A proline at the start of a helix is the most distinctive residue of this site on TfdS, an HTH-type transcriptional regulator from Clostridium. The binder is a nanobody, numbered sequentially along its chain. All structures and outcomes here are computed by a prediction model, and real binding may differ.

Target: MQIDKIIYFISVADNLNFTKVAQECHLAQPVISQQINSLGAEVGFQLFIRTSKSVVLTEAGKVFYEEVKNVVEGYKNAVRKAESVAFGFKGLITIGICGALKKFFCHKF

Starting nanobody: QVQLQESGGGVVGPGGSLRLACAFSGRTFSSYEMAWFRQTPGEERDFVAAITWDGLYPSYGDFVEGRFTITRDNAKNTVNLQMNFLKPEDTADYYCAAYEPGDSPDPDYYWGQGTQVTVSS

This is the structural model for those sequences.
Amino acid sequence: MQIDKIIYFISVADNLNFTKVAQECHLAQPVISQQINSLGAEVGFQLFIRTSKSVVLTEAGKVFYEEVKNVVEGYKNAVRKAESVAFGFKGLITIGICGALKKFFCHKF
Amino acid sequence: QVQLQESGGGVVGPGGSLRLACAFSGRTFSSYEMAWFRQTPGEERDFVAAITWDGLYPSYGDFVEGRFTITRDNAKNTVNLQMNFLKPEDTADYYCAAYEPGDSPDPDYYWGQGTQVTVSS
């Protein structure tokens, strides 16, 4: 399971809007839709109920959304800590270098 | 009333190349994002490639693995899919699709009629 699919899911859940997420990520909307459909297939349940007028989380989607936010935060922290070691900042890894983490995700992360 | 016409499908051997084209008419092409999907009988359509309205941000399905290139020509109202190193599993009907980005949370697509690609020995 790719972390990028989970990041796209969280972004759509935050915005309730596939088109806006695609625009913010400089991607065509089918890319976001395909990533979300793939994630739903991998986890075995539907994440959203979708029409041209509305996008809402399913009940399973709401639970998954709340839980995976912690997974993404853990991933960001892992990258930050590893970057400190890779750039010779060992022993200073408690300093917030959050700006560097934005480069791995859409502008929302 | 957007109209999409695909062309360029055909039969090639494994490792071969094809160039698909999609002609767009009926509305202002530069307002639309364009995509290619493919489908085998009895299966859902798979995402192949997409490109933003300005042509700057192409994206691809995972199975493409660097083998295909999507481009658009806003002066000619066309979108193209260059397909290289074709495999038997690439055999499918290929569909051009279009949607207009806007305030709609999840827009519907316009679809072409499809063009068949067959990769066989």

That proline is the target's Pro30. The nanobody's CDR2 meets the nearby target residues His26, Leu27 and Val31, while CDR3 reaches across to Asn17, Phe18, Thr19 and Arg50.

Round 1 makes two CDR3 changes, p.Gly102Thr and p.Pro105Asp. Gly102 only grazes the target's Thr19 and Gln23, whereas Pro105 rests on Asn17 and Lys53 and makes backbone hydrogen bonds with Phe18 and Thr19. Predicted binding is weaker, so the starting design stays. The model cannot place the variant reliably. Glycine allows unusual backbone angles and proline restricts them, so either change could reshape the loop.

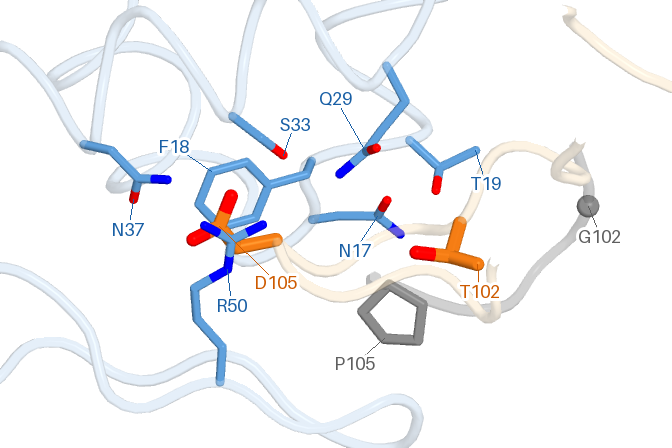
The p.Gly102Thr and p.Pro105Asp variant overlaid on the earlier pose near target Asn17, Phe18 and Thr19, with old side chains gray, new ones orange and target residues blue. The close-ups each come from a single predicted structure, whose polar contacts are dashed; the text counts only contacts that most of the models share.

Round 2 tries p.Tyr109Asn in CDR3, where the tyrosine hydrogen-bonds to the target's Gln29 and lies against Pro30. This variant is predicted to bind much more tightly and becomes the best design so far. Asn109 makes no lasting target contact, but the binder's Glu33 gains a hydrogen bond to the Gln29 backbone and its Thr52 reaches Ala28. Framework Phe37 and Phe47 leave Pro30, and Phe47 also leaves Val31. Removing the bulky ring may let the nanobody settle at a more favorable angle.

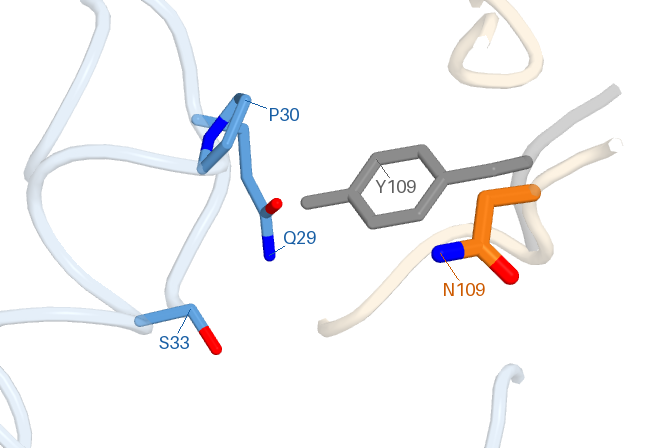
The p.Tyr109Asn change with target Gln29, Pro30 and Ser33.

In round 3, p.Pro105Asp comes alone, replacing the proline that sits against the target's Asn17 and Lys53 and bonds to the backbone of Phe18 and Thr19. It is expected to reduce affinity sharply and is dropped. No dependable pose emerges. The ring probably holds CDR3 in shape for that backbone pairing, which a more flexible, charged aspartate would do poorly.

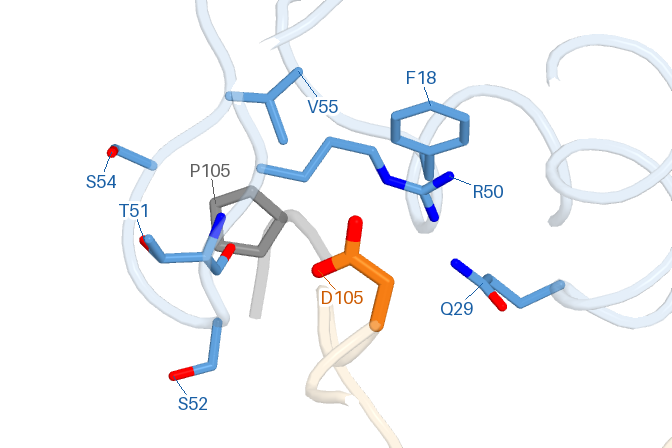
The p.Pro105Asp variant overlaid on the earlier pose, near target Phe18, Arg50 and Ser52.

Round 4 brings p.Pro107Ile, at a CDR3 proline that leans on the target's Gln29. Predicted binding is far weaker, and the proline stays. Ile107 touches Arg50 instead, while the binder's Pro105 loses Asn17 and its backbone bonds to Phe18 and Thr19. The damage two residues away suggests that Pro107 helps position the whole loop tip.

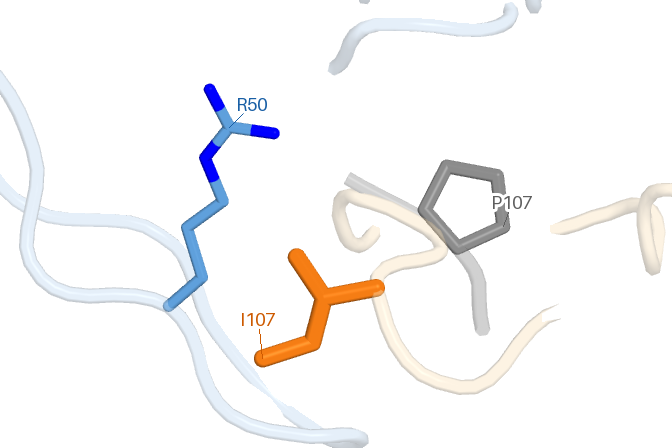
The p.Pro107Ile change beside target Arg50, with the old binder overlaid on the new pose.

Round 5 tests p.Tyr99Lys in CDR3, where the aromatic ring lies on the target's Pro30. The variant is predicted to bind much more weakly and is set aside. Lys99 contacts Gln29 instead. The binder's Phe47 returns to Pro30 and Val31 and its Pro105 picks up Ser54, but its Thr52 loses Leu27 and Ala28. Aromatic faces pair well with proline rings, and a flexible lysine is probably a poor substitute.

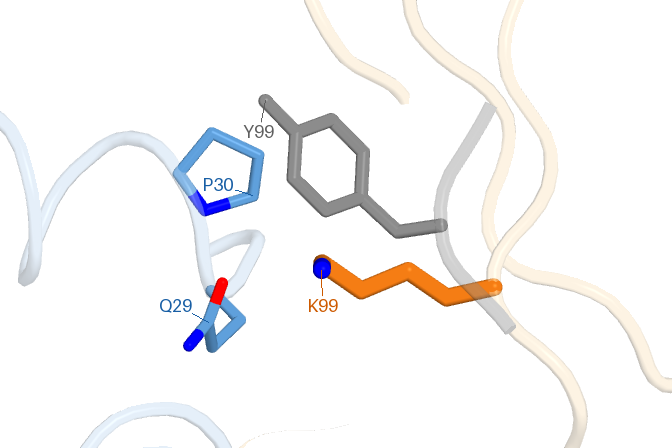
The p.Tyr99Lys change with target Gln29 and Pro30.

In round 6, p.Tyr57Phe removes the hydroxyl from a CDR2 residue resting on the target's His26. A large drop in affinity is expected, so tyrosine is kept. The variant's position on the target is uncertain. The hydroxyl has no identified hydrogen bond to the target, so the contacts leave this result unexplained.

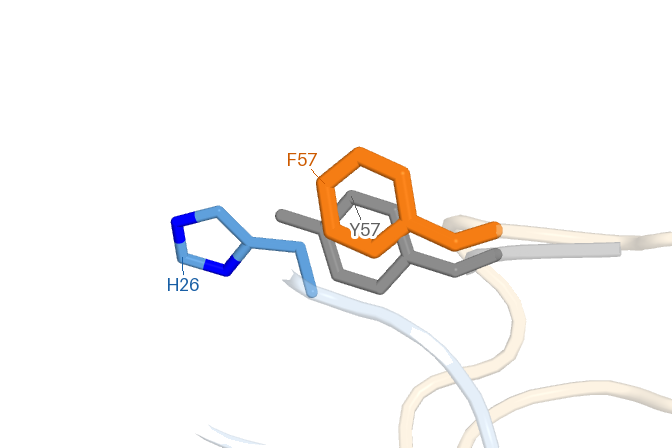
The p.Tyr57Phe change beside target His26.

Round 7 combines p.Glu33Gln in CDR1 with p.Ser104Asn in CDR3. Glu33 touches the target's Ala28 and bonds to the Gln29 backbone; Ser104 bonds to Thr19 through its own backbone and also to the backbone of Ser52. Together they make predicted binding much weaker, and neither is retained. The model finds no convincing arrangement. Losing the charge at 33 or crowding the loop at 104 could be responsible, but the pair does not separate them.

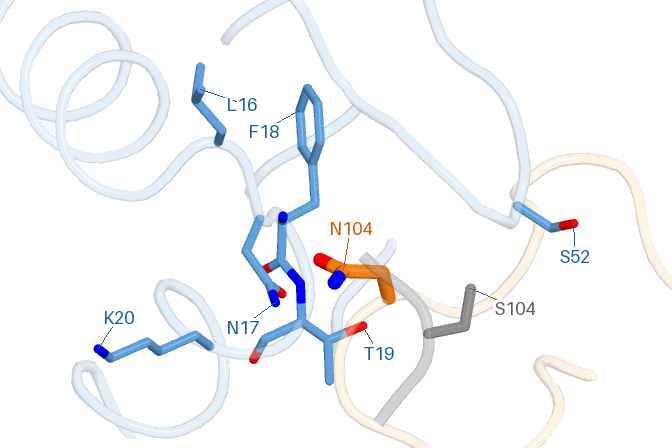
The p.Ser104Asn change overlaid on the earlier pose, near target Asn17, Thr19 and Ser52.

Round 8 uses p.Glu33Asp, shortening the acid that contacts the target's Ala28 and the Gln29 backbone. This is expected to enhance affinity, and it joins Asn109 in the best design so far. Asp33 preserves those interactions and also presses against Gln29, while the binder's Pro105 gains contact with the target's Ser52. A shorter side chain plausibly makes the same hydrogen bond with a closer fit and less flexibility to give up.

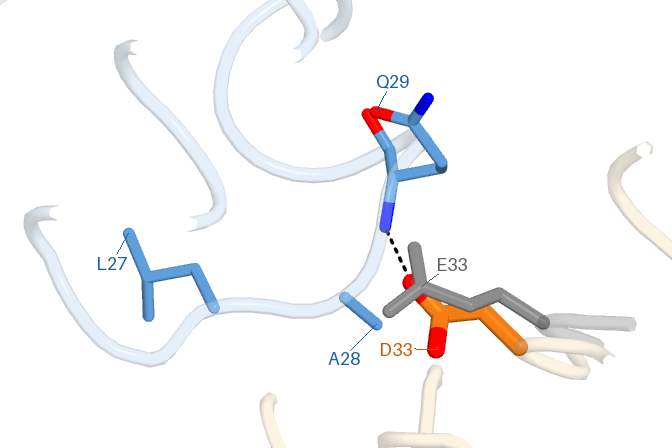
The p.Glu33Asp change with target Leu27, Ala28 and Gln29.

Round 9 follows with p.Asp33Ser, replacing the aspartate that sits on the target's Ala28 and Gln29 and bonds to the latter's backbone. The serine version is predicted to bind far more weakly, so aspartate remains. The new serine keeps only Ala28. Also gone are the contacts of binder Phe37 with Gln34, binder Ala50 with Pro30 and binder Pro105 with Ser52. Serine is probably too short to take over the carboxylate's bond.

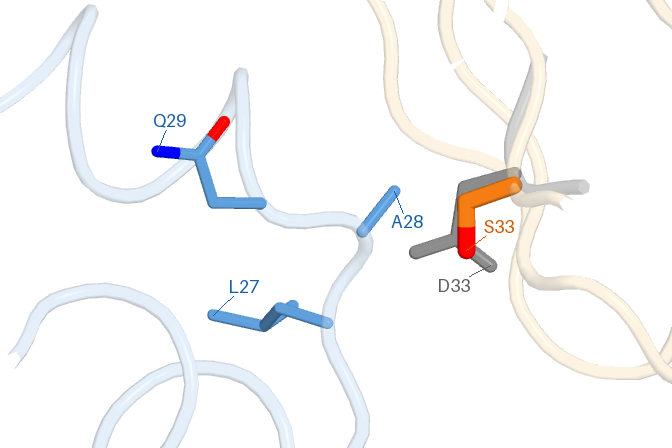
The p.Asp33Ser change with target Leu27, Ala28 and Gln29.

In round 10, p.Pro107Gln puts a polar side chain where proline meets the target's Gln29. Predicted binding is weaker, and the change is discarded. Gln107 touches both Thr19 and Gln29, yet the binder's Ser104 and Pro105 lose the target's Ser52, and its Asp106 no longer nestles against Arg50. As with isoleucine, the neighbors suffer, which points to a shaping role for this proline.

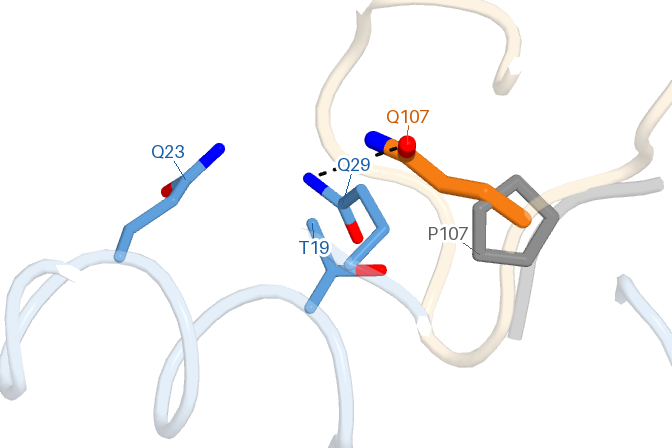
The p.Pro107Gln change with target Thr19, Gln23 and Gln29.

Round 11 applies p.Gly102Thr and p.Pro105Asp to the design carrying Asp33 and Asn109. Gly102 skims the target's Thr19 and Gln23; Pro105 now contacts Asn17, Ser52, Lys53 and Ser54, besides its backbone bonds to Phe18 and Thr19. The pair is expected to reduce affinity greatly and is not kept. Thr102 remains marginal, and Asp105 touches Asn17 and Val55 without those backbone bonds. The binder's Asp103 gains a bond to Asn17, but its Asp33, Phe37 and Ser104 all lose interactions. Given round 3, losing the proline is the likelier cause.

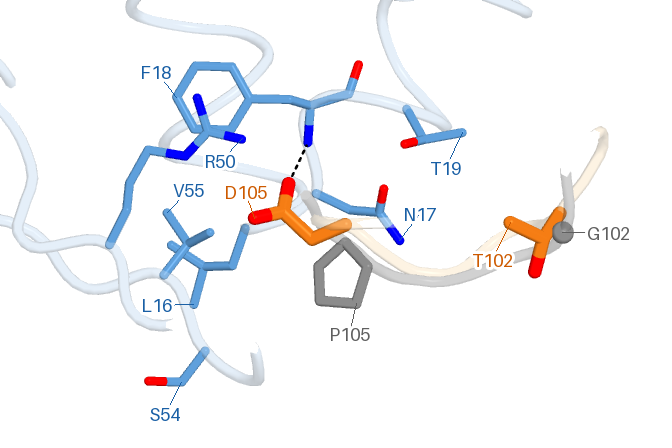
The p.Gly102Thr and p.Pro105Asp changes near target Asn17, Phe18, Thr19 and Val55.

Round 12 pairs p.Asp103Leu with p.Asp106Gln in CDR3. Asp103 hardly reaches the target's Asn17, while Asp106 lies against Phe18 and Arg50 and forms a salt bridge with the arginine. The variant is predicted to bind more tightly, making it the best design so far. Leu103 rests on Gln23 and bonds to Asn17 through its backbone. Gln106 gives up the salt bridge but stays against Arg50 and bonds to the Thr51 backbone. The binder's Glu100 gains a backbone bond to Gln29 and its Pro107 reaches Thr19, although Asp33, Ser104 and Pro105 each shed an interaction. Neutral side chains may be easier to bury here, but neither change can be credited alone.

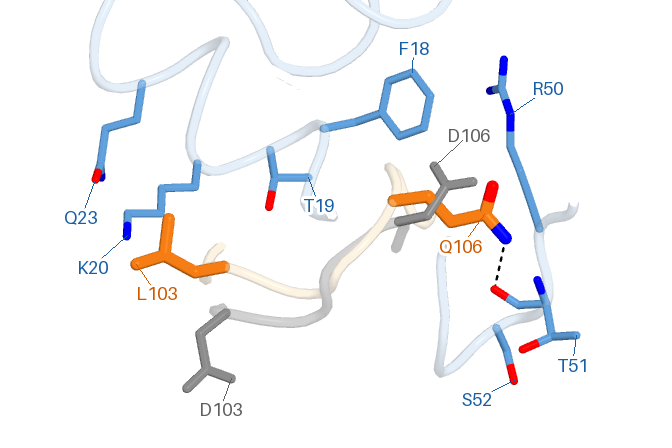
The p.Asp103Leu and p.Asp106Gln changes near target Gln23, Arg50 and Thr51.

Round 13 introduces p.Ala35Val in CDR1, where alanine just brushes the target's Pro30. Predicted binding is much weaker, so alanine stays. No trustworthy complex is obtained. The branched valine may crowd Pro30 or disturb the nanobody's own packing.

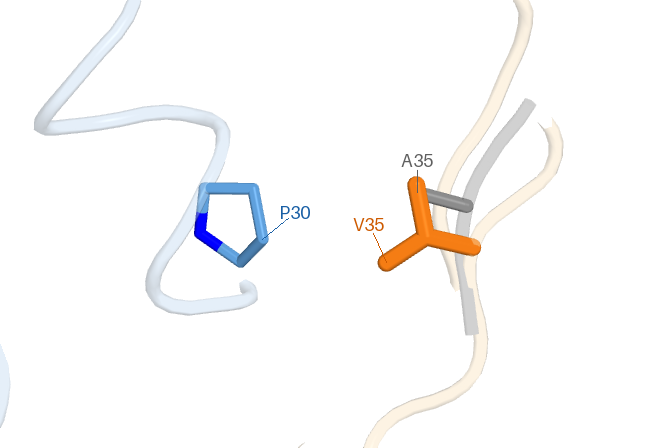
The p.Ala35Val change beside target Pro30.

Round 14 tries p.Asp33Ile, at the aspartate touching the target's Ala28 and bonding to the Gln29 backbone. The model expects a steep fall in affinity, and the change is rejected. The pose is unresolved, but isoleucine's side chain cannot hydrogen-bond, so, like serine, it probably fails to replace the acid's link to Gln29.

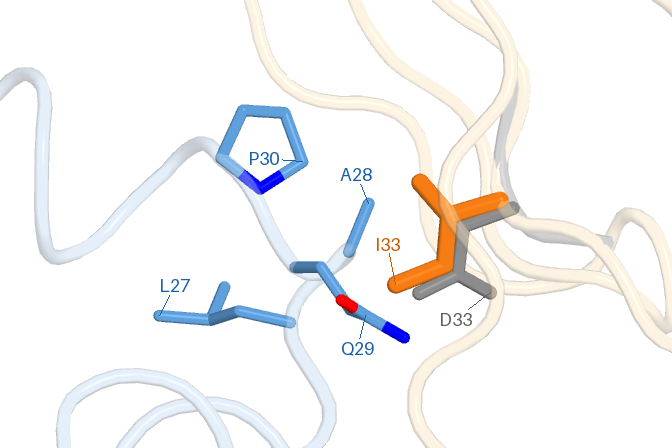
The p.Asp33Ile variant overlaid on the earlier pose, near target Ala28, Gln29 and Pro30.

In round 15, p.Ser59Pro in CDR2 accompanies p.Tyr99Arg. Ser59 contacts the target's Val31, and Tyr99 covers Gln29 and Pro30. This combination is predicted to bind far more weakly, and both changes are left out. The variant cannot be positioned with confidence. Arginine may share lysine's difficulty at 99, and proline could distort the binder's backbone at 59; either might suffice.

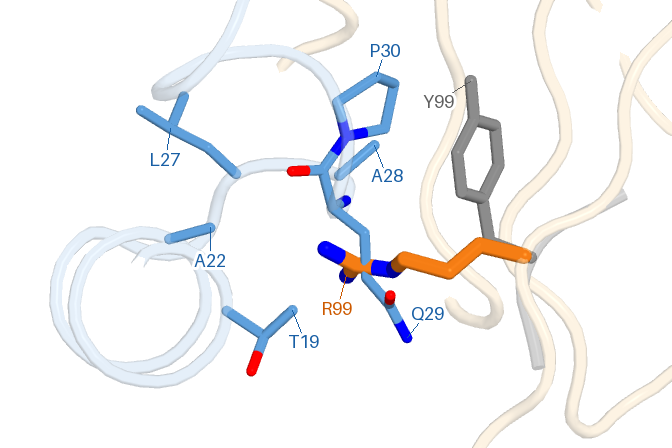
The p.Tyr99Arg change overlaid on the earlier pose, near target Gln29 and Pro30.

Round 16 tests p.Ser59Ala, trimming the serine that meets the target's Val31. Predicted binding comes out much weaker, so serine is retained. Ala59 scarcely reaches Val31. The binder's Gln106 gains the target's Ser52, but Leu103 loses Gln23 and Pro107 loses Thr19. A looser fit at CDR2 may shift the whole nanobody, though the contacts only partly explain so large an effect.

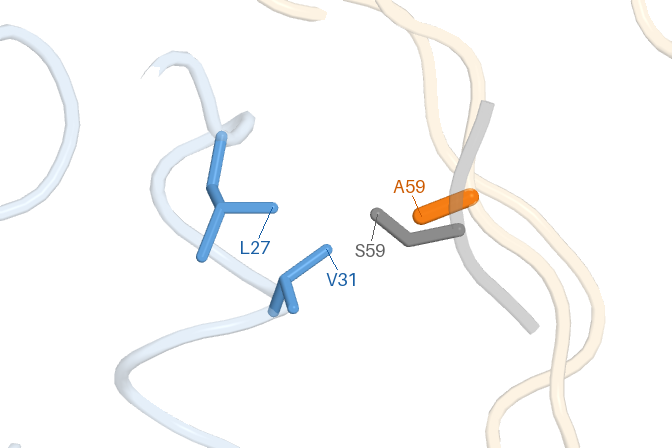
The p.Ser59Ala change with target Leu27 and Val31.

The best design overall comes from round 12 and carries p.Glu33Asp, p.Asp103Leu, p.Asp106Gln and p.Tyr109Asn. It is predicted to bind much more tightly than the starting nanobody, with a confidently modelled interface.

Final nanobody: QVQLQESGGGVVGPGGSLRLACAFSGRTFSSYDMAWFRQTPGEERDFVAAITWDGLYPSYGDFVEGRFTITRDNAKNTVNLQMNFLKPEDTADYYCAAYEPGLSPQPDNYWGQGTQVTVSS

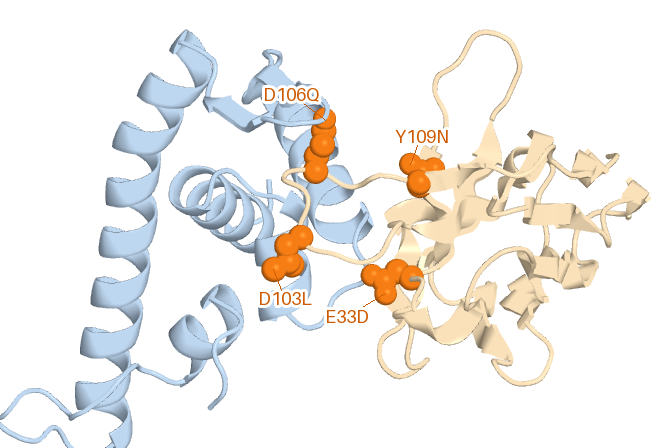
The final complex, with the target pale blue, the binder pale orange and side chains that differ from the start as orange spheres.

Around the target's His26 to Val31, the predictions favor a short acid at binder position 33 to bond to the Gln29 backbone, Tyr99 over Pro30, Tyr57 against His26 and Ser59 against Val31. Nearby, they prefer a small alanine at binder position 35 and asparagine over tyrosine at 109. Around the target's Asn17 to Thr19, they favor backbone hydrogen bonds from a CDR3 that keeps Pro105 and Pro107. Binder Leu103 against Gln23 and Gln106 against Arg50 and Thr51 are favored as a pair, even without the salt bridge. The changes to avoid, by these predictions, are replacing either proline, removing the acid at 33, putting a basic residue at 99, adding bulk at 35 and stripping the hydroxyl from 57 or 59.